Side-chain replacements in a minibinder for a YkgJ family protein

The target was a YkgJ family cysteine cluster protein from a Deltaproteobacteria bacterium.

Target sequence: MSLDEFDSREIRCPRLGGEVNFKYCRTSEPPFCHRIIVCWAERMDIGTFLAENFTPEEIRSGLEKKSGDKLSQLLNIAAKSKS

Starting binder sequence: SPEREQAKIERIKAIMRRMVENFVKRNKHPSKKQRRKFMEILDLIAQQLMGDEPSEEMERELKEHKEELADELDRKVREARAQ

The predicted pose of the binder on its target:
Amino acid sequence: MSLDEFDSREIRCPRLGGEVNFKYCRTSEPPFCHRIIVCWAERMDIGTFLAENFTPEEIRSGLEKKSGDKLSQLLNIAAKSKS
Amino acid sequence: SPEREQAKIERIKAIMRRMVENFVKRNKHPSKKQRRKFMEILDLIAQQLMGDEPSEEMERELKEHKEELADELDRKVREARAQ
Repeated sequence: MSLDEFDSREIRCPRLGGEVNFKYCRTSEPPFCHRIIVCWAERMDIGTFLAENFTPEEIRSGLEKKSGDKLSQLLNIAAKSKS
Repeated sequence: SPEREQAKIERIKAIMRRMVENFVKRNKHPSKKQRRKFMEILDLIAQQLMGDEPSEEMERELKEHKEELADELDRKVREARAQ
């Protein structure tokens, strides 16, 4: 499977509330959207796609890490916005 | 509910089995490194599908299923090499 083979496939993204394509899902967060498996597992062989295009370390990193709790994220954003 | 949990377990098992079947179709003579990488990714995908706080039963069921799929993978590779 090449990296861009499925880019035109569409789903409804629950986070954005509208249709997105697979290209968005594989590029919206490094190395891909952390929800990519949950959203795509029943629509394509997402496991093979990830195995052929990413290392186990990249996959683990992409699936595990999100910002801390929402309050911590908001505080970090506010801190960056103020001088 | 027990029925929803069991249905979730069965859905994850089906996804995992499909991944193994596709790997065998795409890789008639996988190297040891390819096999190890695939099984590591299979485990990561199962963990993602289980979610944040899986029950002990779900963890046990899916670990056992992963071991069964690893044995099945090895058998299918051995059969393919014999042809």

All structures and binding effects described here were predicted by computer, not measured in a laboratory.

1. After Leu44→Lys in helix 2, the binder was predicted to show a large loss in affinity relative to the starting design, which remained the current lead. Leucine had rested against target Ile59 and Arg60, whereas the variant could not be placed reliably on the target. Lysine probably suited neither neighbor, being a poor partner for the hydrophobic isoleucine and carrying the same charge as the arginine.

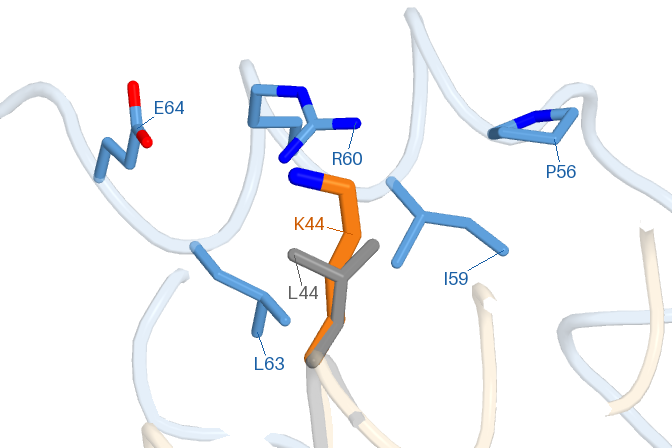
Leu44→Lys laid onto the earlier pose near target Pro56, Ile59, Arg60 and Leu63, with the old side chain gray, the new one orange and target residues blue. The close-ups each come from a single predicted structure, whose polar contacts are dashed; the text goes by what most predictions agree on, which may be fewer bonds.

2. With Gln48→Met in helix 2, modelled binding was reduced, and the current lead was kept. Glutamine had lain against target Ile37 and Leu63. Methionine might seem a natural match for these nonpolar residues, yet the variant's binding position was uncertain, and the earlier contacts did not explain why.

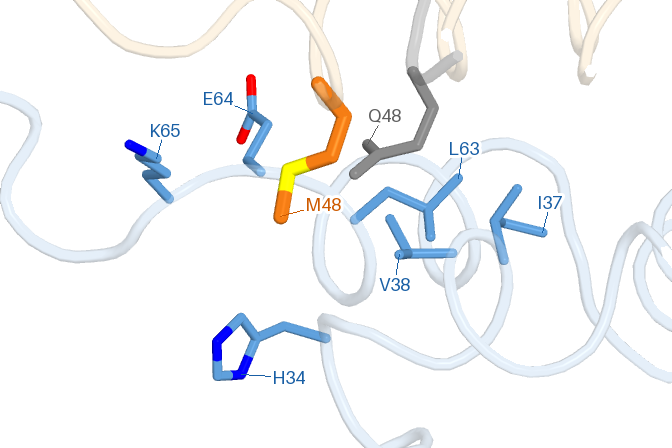
Gln48→Met with target His34, Ile37, Val38 and Leu63.

3. With Glu67→Arg in helix 3, the binder was expected to bind about as tightly as the current lead, and the replacement was not adopted. Neither side chain touched the target consistently, which probably made the charge reversal tolerable. Elsewhere, binder Arg26 added packing against target Glu52, and binder Lys37 lost a hydrogen bond to the backbone of target Phe54.

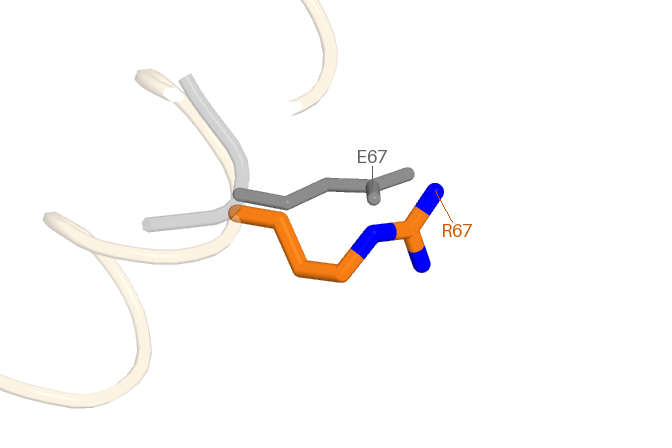
Glu67→Arg, with no target residue near enough to draw.

4. After Met19→Lys in helix 1, predicted affinity fell far below that of the current lead, which stayed in place. Methionine had touched target Gly47, but the lysine variant gave no dependable arrangement of the complex. Glycine lacks a side chain, so this position faced the target's backbone, where partly burying a charged group may have been costly.

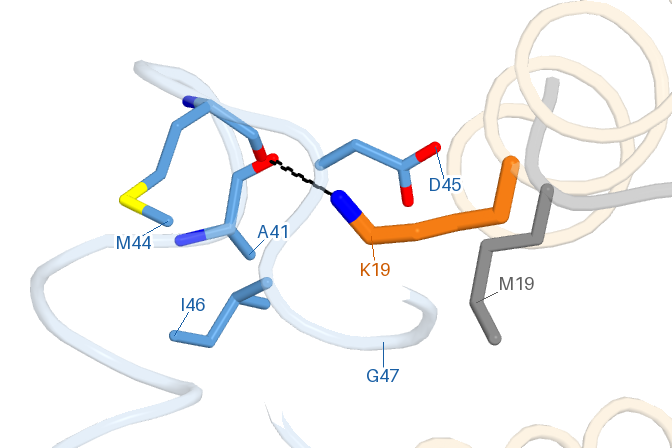
Met19→Lys with target Ala41, Met44, Asp45, Ile46 and Gly47.

5. With Arg11→Tyr in helix 1, computed binding was reduced, and the variant was set aside. Arginine had both leaned on target Glu42 and formed a salt bridge with it, a close pairing of opposite charges. With tyrosine, the binder's placement became doubtful, plausibly because a neutral ring could not supply that attraction.

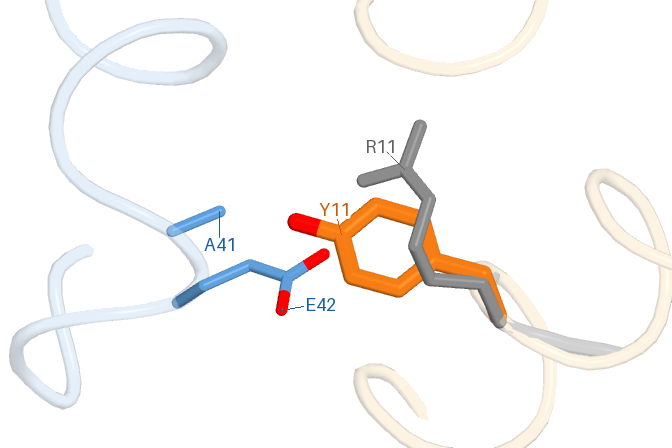
Arg11→Tyr laid onto the earlier pose beside target Ala41 and Glu42.

6. With Arg26→Trp in helix 1, the binder was expected to bind less tightly, so the current lead stood. The salt bridge to target Glu52 gave way to a contact between tryptophan and target Asp45. Binder Lys37 also lost its hydrogen bonds to the backbone of target Ala51 and Phe54 and its contact with Pro56. The new packing apparently did not compensate for these losses.

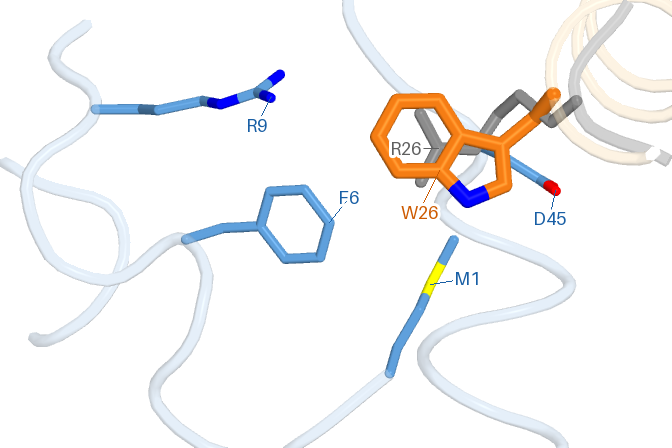
Arg26→Trp near target Met1, Phe6, Arg9 and Asp45, with the old binder laid onto the new pose.

7. After Asn22→Tyr in helix 1, the model predicted a loss in affinity, and the replacement was dropped. Asparagine had sat against target Asp45 and hydrogen-bonded to it, while the variant had no well-defined binding position. Tyrosine can also donate a hydrogen bond, but its long, rigid side chain may not have fitted where the short amide did.

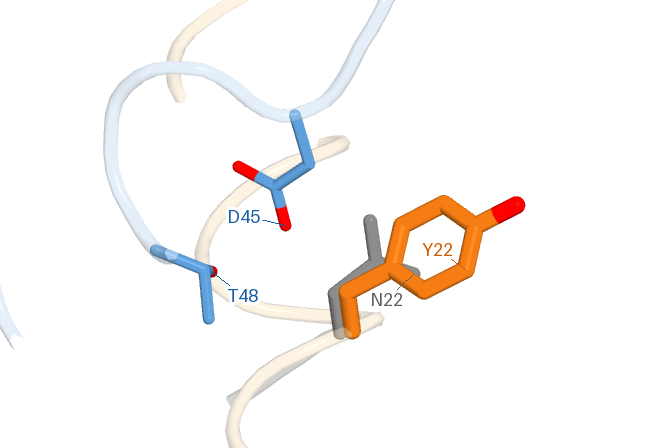
Asn22→Tyr laid onto the earlier pose beside target Asp45 and Thr48.

8. With Leu44→Ile in helix 2, predicted binding improved, and this variant became the current lead. Isoleucine kept leucine's contacts with target Ile59 and Arg60 and also reached Pro56. In addition, binder Glu40 now packed against target Arg60, and binder Leu49 against target Ala41. Taken with the lysine variant, this suggested that the site preferred a hydrophobic side chain, and that branching nearer the backbone fitted it better.

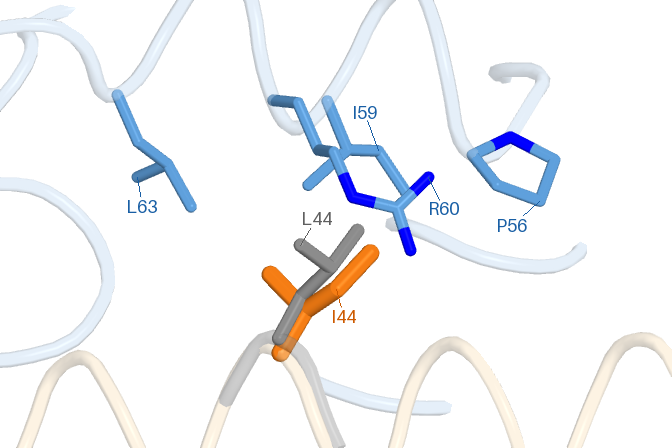
Leu44→Ile with target Pro56, Ile59, Arg60 and Leu63.

9. With Ile15→Arg in helix 1, the binder was expected to bind much less tightly than the current lead, which retained its place. Isoleucine had covered target Ala41 and Glu42. Arginine still touched Ala41, hydrogen-bonded to its backbone and formed a salt bridge with Glu42. However, binder Arg11 lost its own bridge to Glu42, and binder Leu49 and Arg26 parted from target Ala41 and Thr48, respectively. The two arginines may have competed for one carboxylate, so the new bridge merely displaced an existing one.

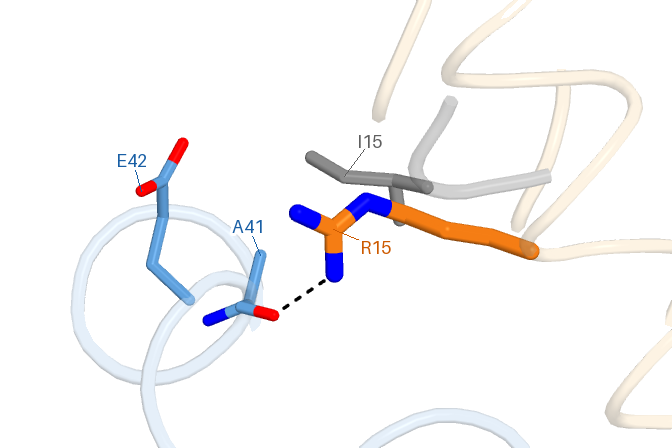
Ile15→Arg with target Ala41 and Glu42.

10. After Arg11→Ala in helix 1, the binder showed a large computed loss in affinity, and the current lead was kept. Alanine made no lasting target contact in place of the salt bridge to Glu42. Binder Gln48 and Leu49 also lost touch with target Ile37 and Ala41, respectively. Since both a large and a small neutral replacement had fared poorly, arginine's charge and reach probably helped seat this end of the binder.

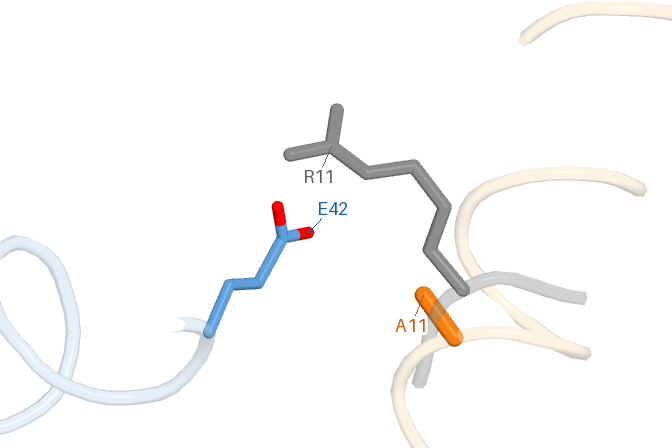
Arg11→Ala with target Glu42.

11. With Ile45→Thr in helix 2, modelled binding was sharply reduced, and the variant was not carried forward. Threonine touched target Ile37 as isoleucine had, but the binder shifted on the target. Binder Arg11 and Ile15 lost their interactions with target Glu42, and binder Asn22 its hydrogen bond to target Asp45, while binder Arg26 picked up target Glu5 and Asp45. The smaller, more polar side chain seemed unable to hold the original alignment.

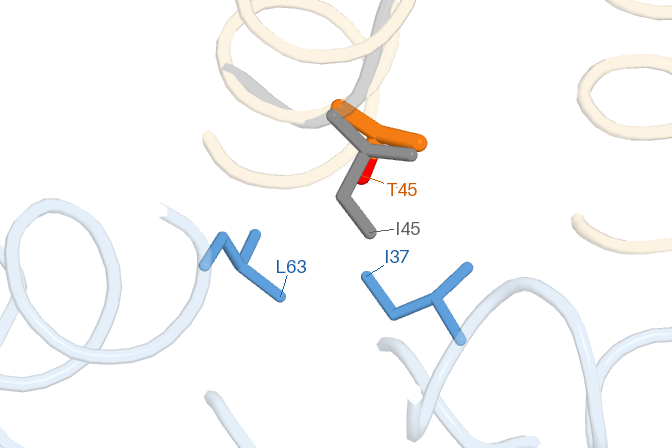
Ile45→Thr near target Ile37 and Leu63, with the old binder laid onto the new pose.

12. With Glu40→Gln in helix 2, the binder was expected to bind less tightly, leaving the current lead unchanged. Glutamate had touched target Pro56 and Arg60 and formed a salt bridge with the latter. Glutamine kept only the Pro56 contact. Because the two side chains are nearly the same shape, the comparison pointed to the negative charge as the useful feature.

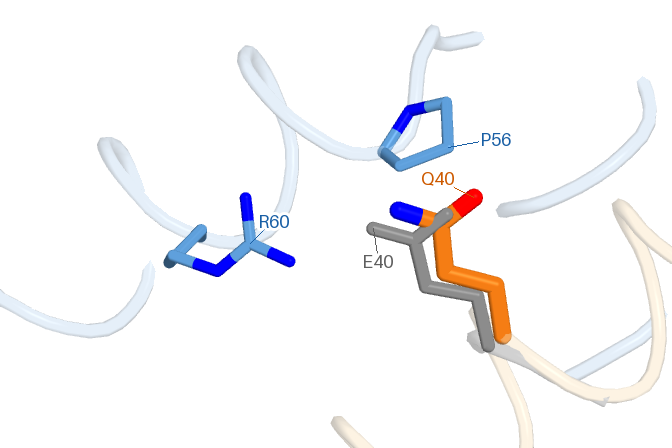
Glu40→Gln with target Pro56 and Arg60.

13. After Lys37→Glu in helix 2, a loss in affinity was predicted, and the current lead stood. Lysine had hydrogen-bonded to the backbone of target Ala51 and Phe54 and lain against Ala51 and Pro56. Glutamate retained only Pro56, and binder Ile15 and Asn22 lost packing too, although a few contacts formed elsewhere. Lysine can donate hydrogen bonds to backbone carbonyl oxygens and a carboxylate cannot, which likely contributed.

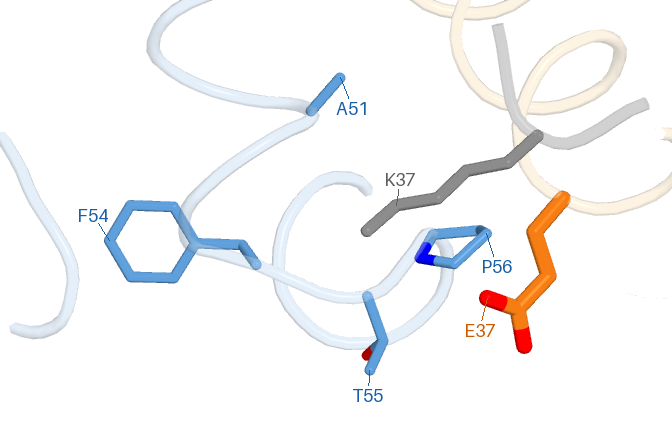
Lys37→Glu with target Ala51, Phe54, Thr55 and Pro56.

14. With Arg26→Pro in helix 1, computed binding was reduced, and the replacement was discarded. In the current lead, arginine had touched target Met1 and Thr48 besides bridging to Glu52, whereas proline had no stable target partner. As with tryptophan, binder Lys37 lost its hydrogen bond to target Phe54. The missing salt bridge was a plausible cause in both variants, and proline may also have strained the helix.

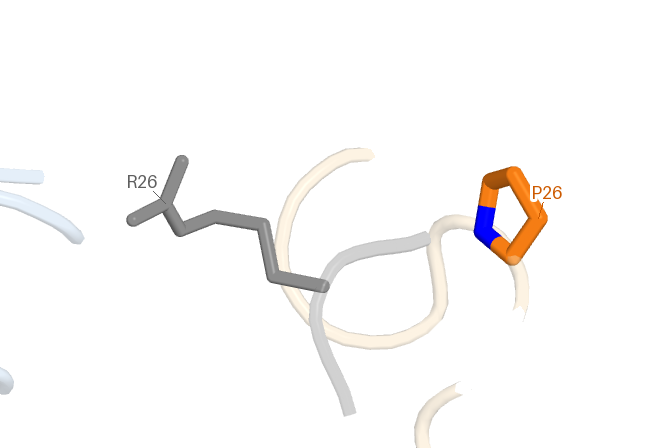
Arg26→Pro with the old binder laid onto the new pose and no target residue near enough to draw.

15. With Phe23→Trp in helix 1, the binder was expected to bind more tightly, and this variant, which also carried Ile44, became the current lead. Phenylalanine had made no consistent target contact, and tryptophan only grazed target Thr48. Binder Ile41 and Ile45 both gained contact with target Leu50, although binder Asn22 lost its hydrogen bond to target Asp45. The ring's own contact seemed too slight to explain the result, so the benefit may have come indirectly, through hydrophobic packing by helix 2.

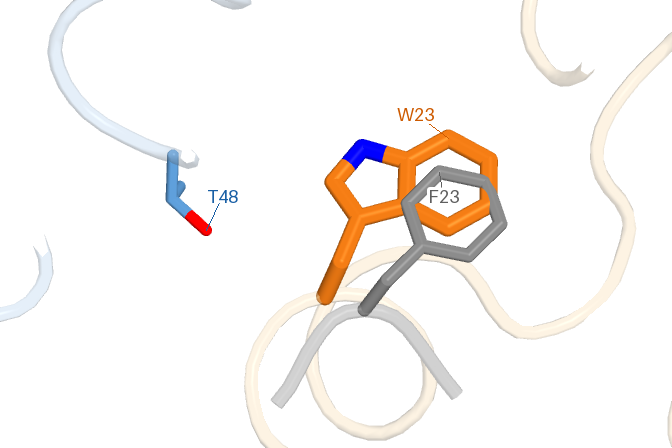
Phe23→Trp with target Thr48.

16. After Met19→Gln in helix 1, the binder showed a predicted gain in affinity and became the current lead, retaining Ile44 and Trp23. Methionine had by then only brushed target Gly47. Glutamine lay against target Asp45 and was modelled hydrogen-bonding to the backbone of Ala41, Met44, Ile46 and Gly47. Binder Asn22 regained its bond to Asp45, while binder Arg18 lost one to the backbone of target Ala41, and binder Ile45 parted from target Leu50. A neutral amide both donates and accepts hydrogen bonds, which probably suited this backbone better than nonpolar methionine or the charged, donor-only lysine.

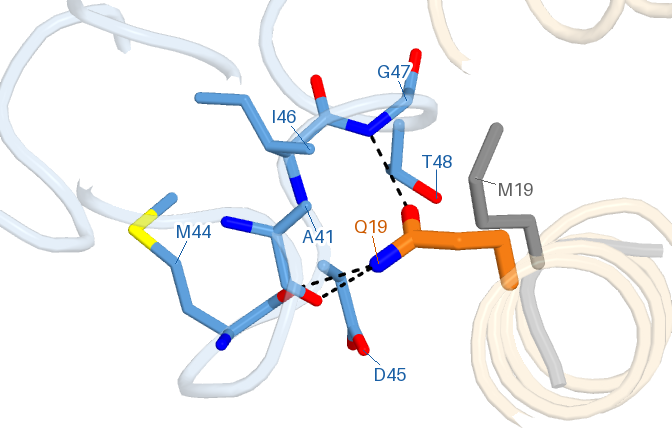
Met19→Gln with target Ala41, Met44, Asp45, Ile46, Gly47 and Thr48.

The best design overall carried Met19→Gln/Phe23→Trp/Leu44→Ile. It was predicted to bind far better than the starting design, with a confidently modelled interface.

Final binder sequence: SPEREQAKIERIKAIMRRQVENWVKRNKHPSKKQRRKFMEILDIIAQQLMGDEPSEEMERELKEHKEELADELDRKVREARAQ

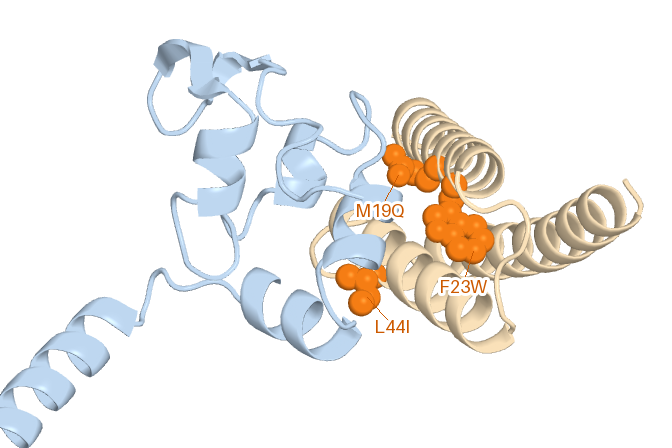
The whole final complex, with the target pale blue, the binder pale orange and the side chains that differ from the start as orange spheres.

For this target, the predictions favored a hydrophobic center on binder helix 2, with Ile41 against target Leu50, Ala51 and Ile59, Ile44 against target Pro56, Ile59 and Arg60, and Ile45 against target Ile37. Beside these, they preferred glutamine to methionine at position 48, a negative charge at 40 facing target Arg60, and lysine at 37 to bond with the backbone of target Ala51 and Phe54.

On binder helix 1, they favored neutral amides, Gln19 for the target backbone between Ala41 and Gly47 and Asn22 for target Asp45, along with Trp23 near target Thr48 and a nonpolar Ile15 over target Ala41 and Glu42. Arginine was preferred at 26, where it bridged to target Glu5 and Glu52, and at 11, although in the final model that residue only packed against target Glu42.

The predictions argued against positive charge at binder positions 15, 19 and 44, a small polar residue at 45, an aromatic ring at 11, 22 or 26, and removing or reversing the charges at 11, 26, 37 and 40.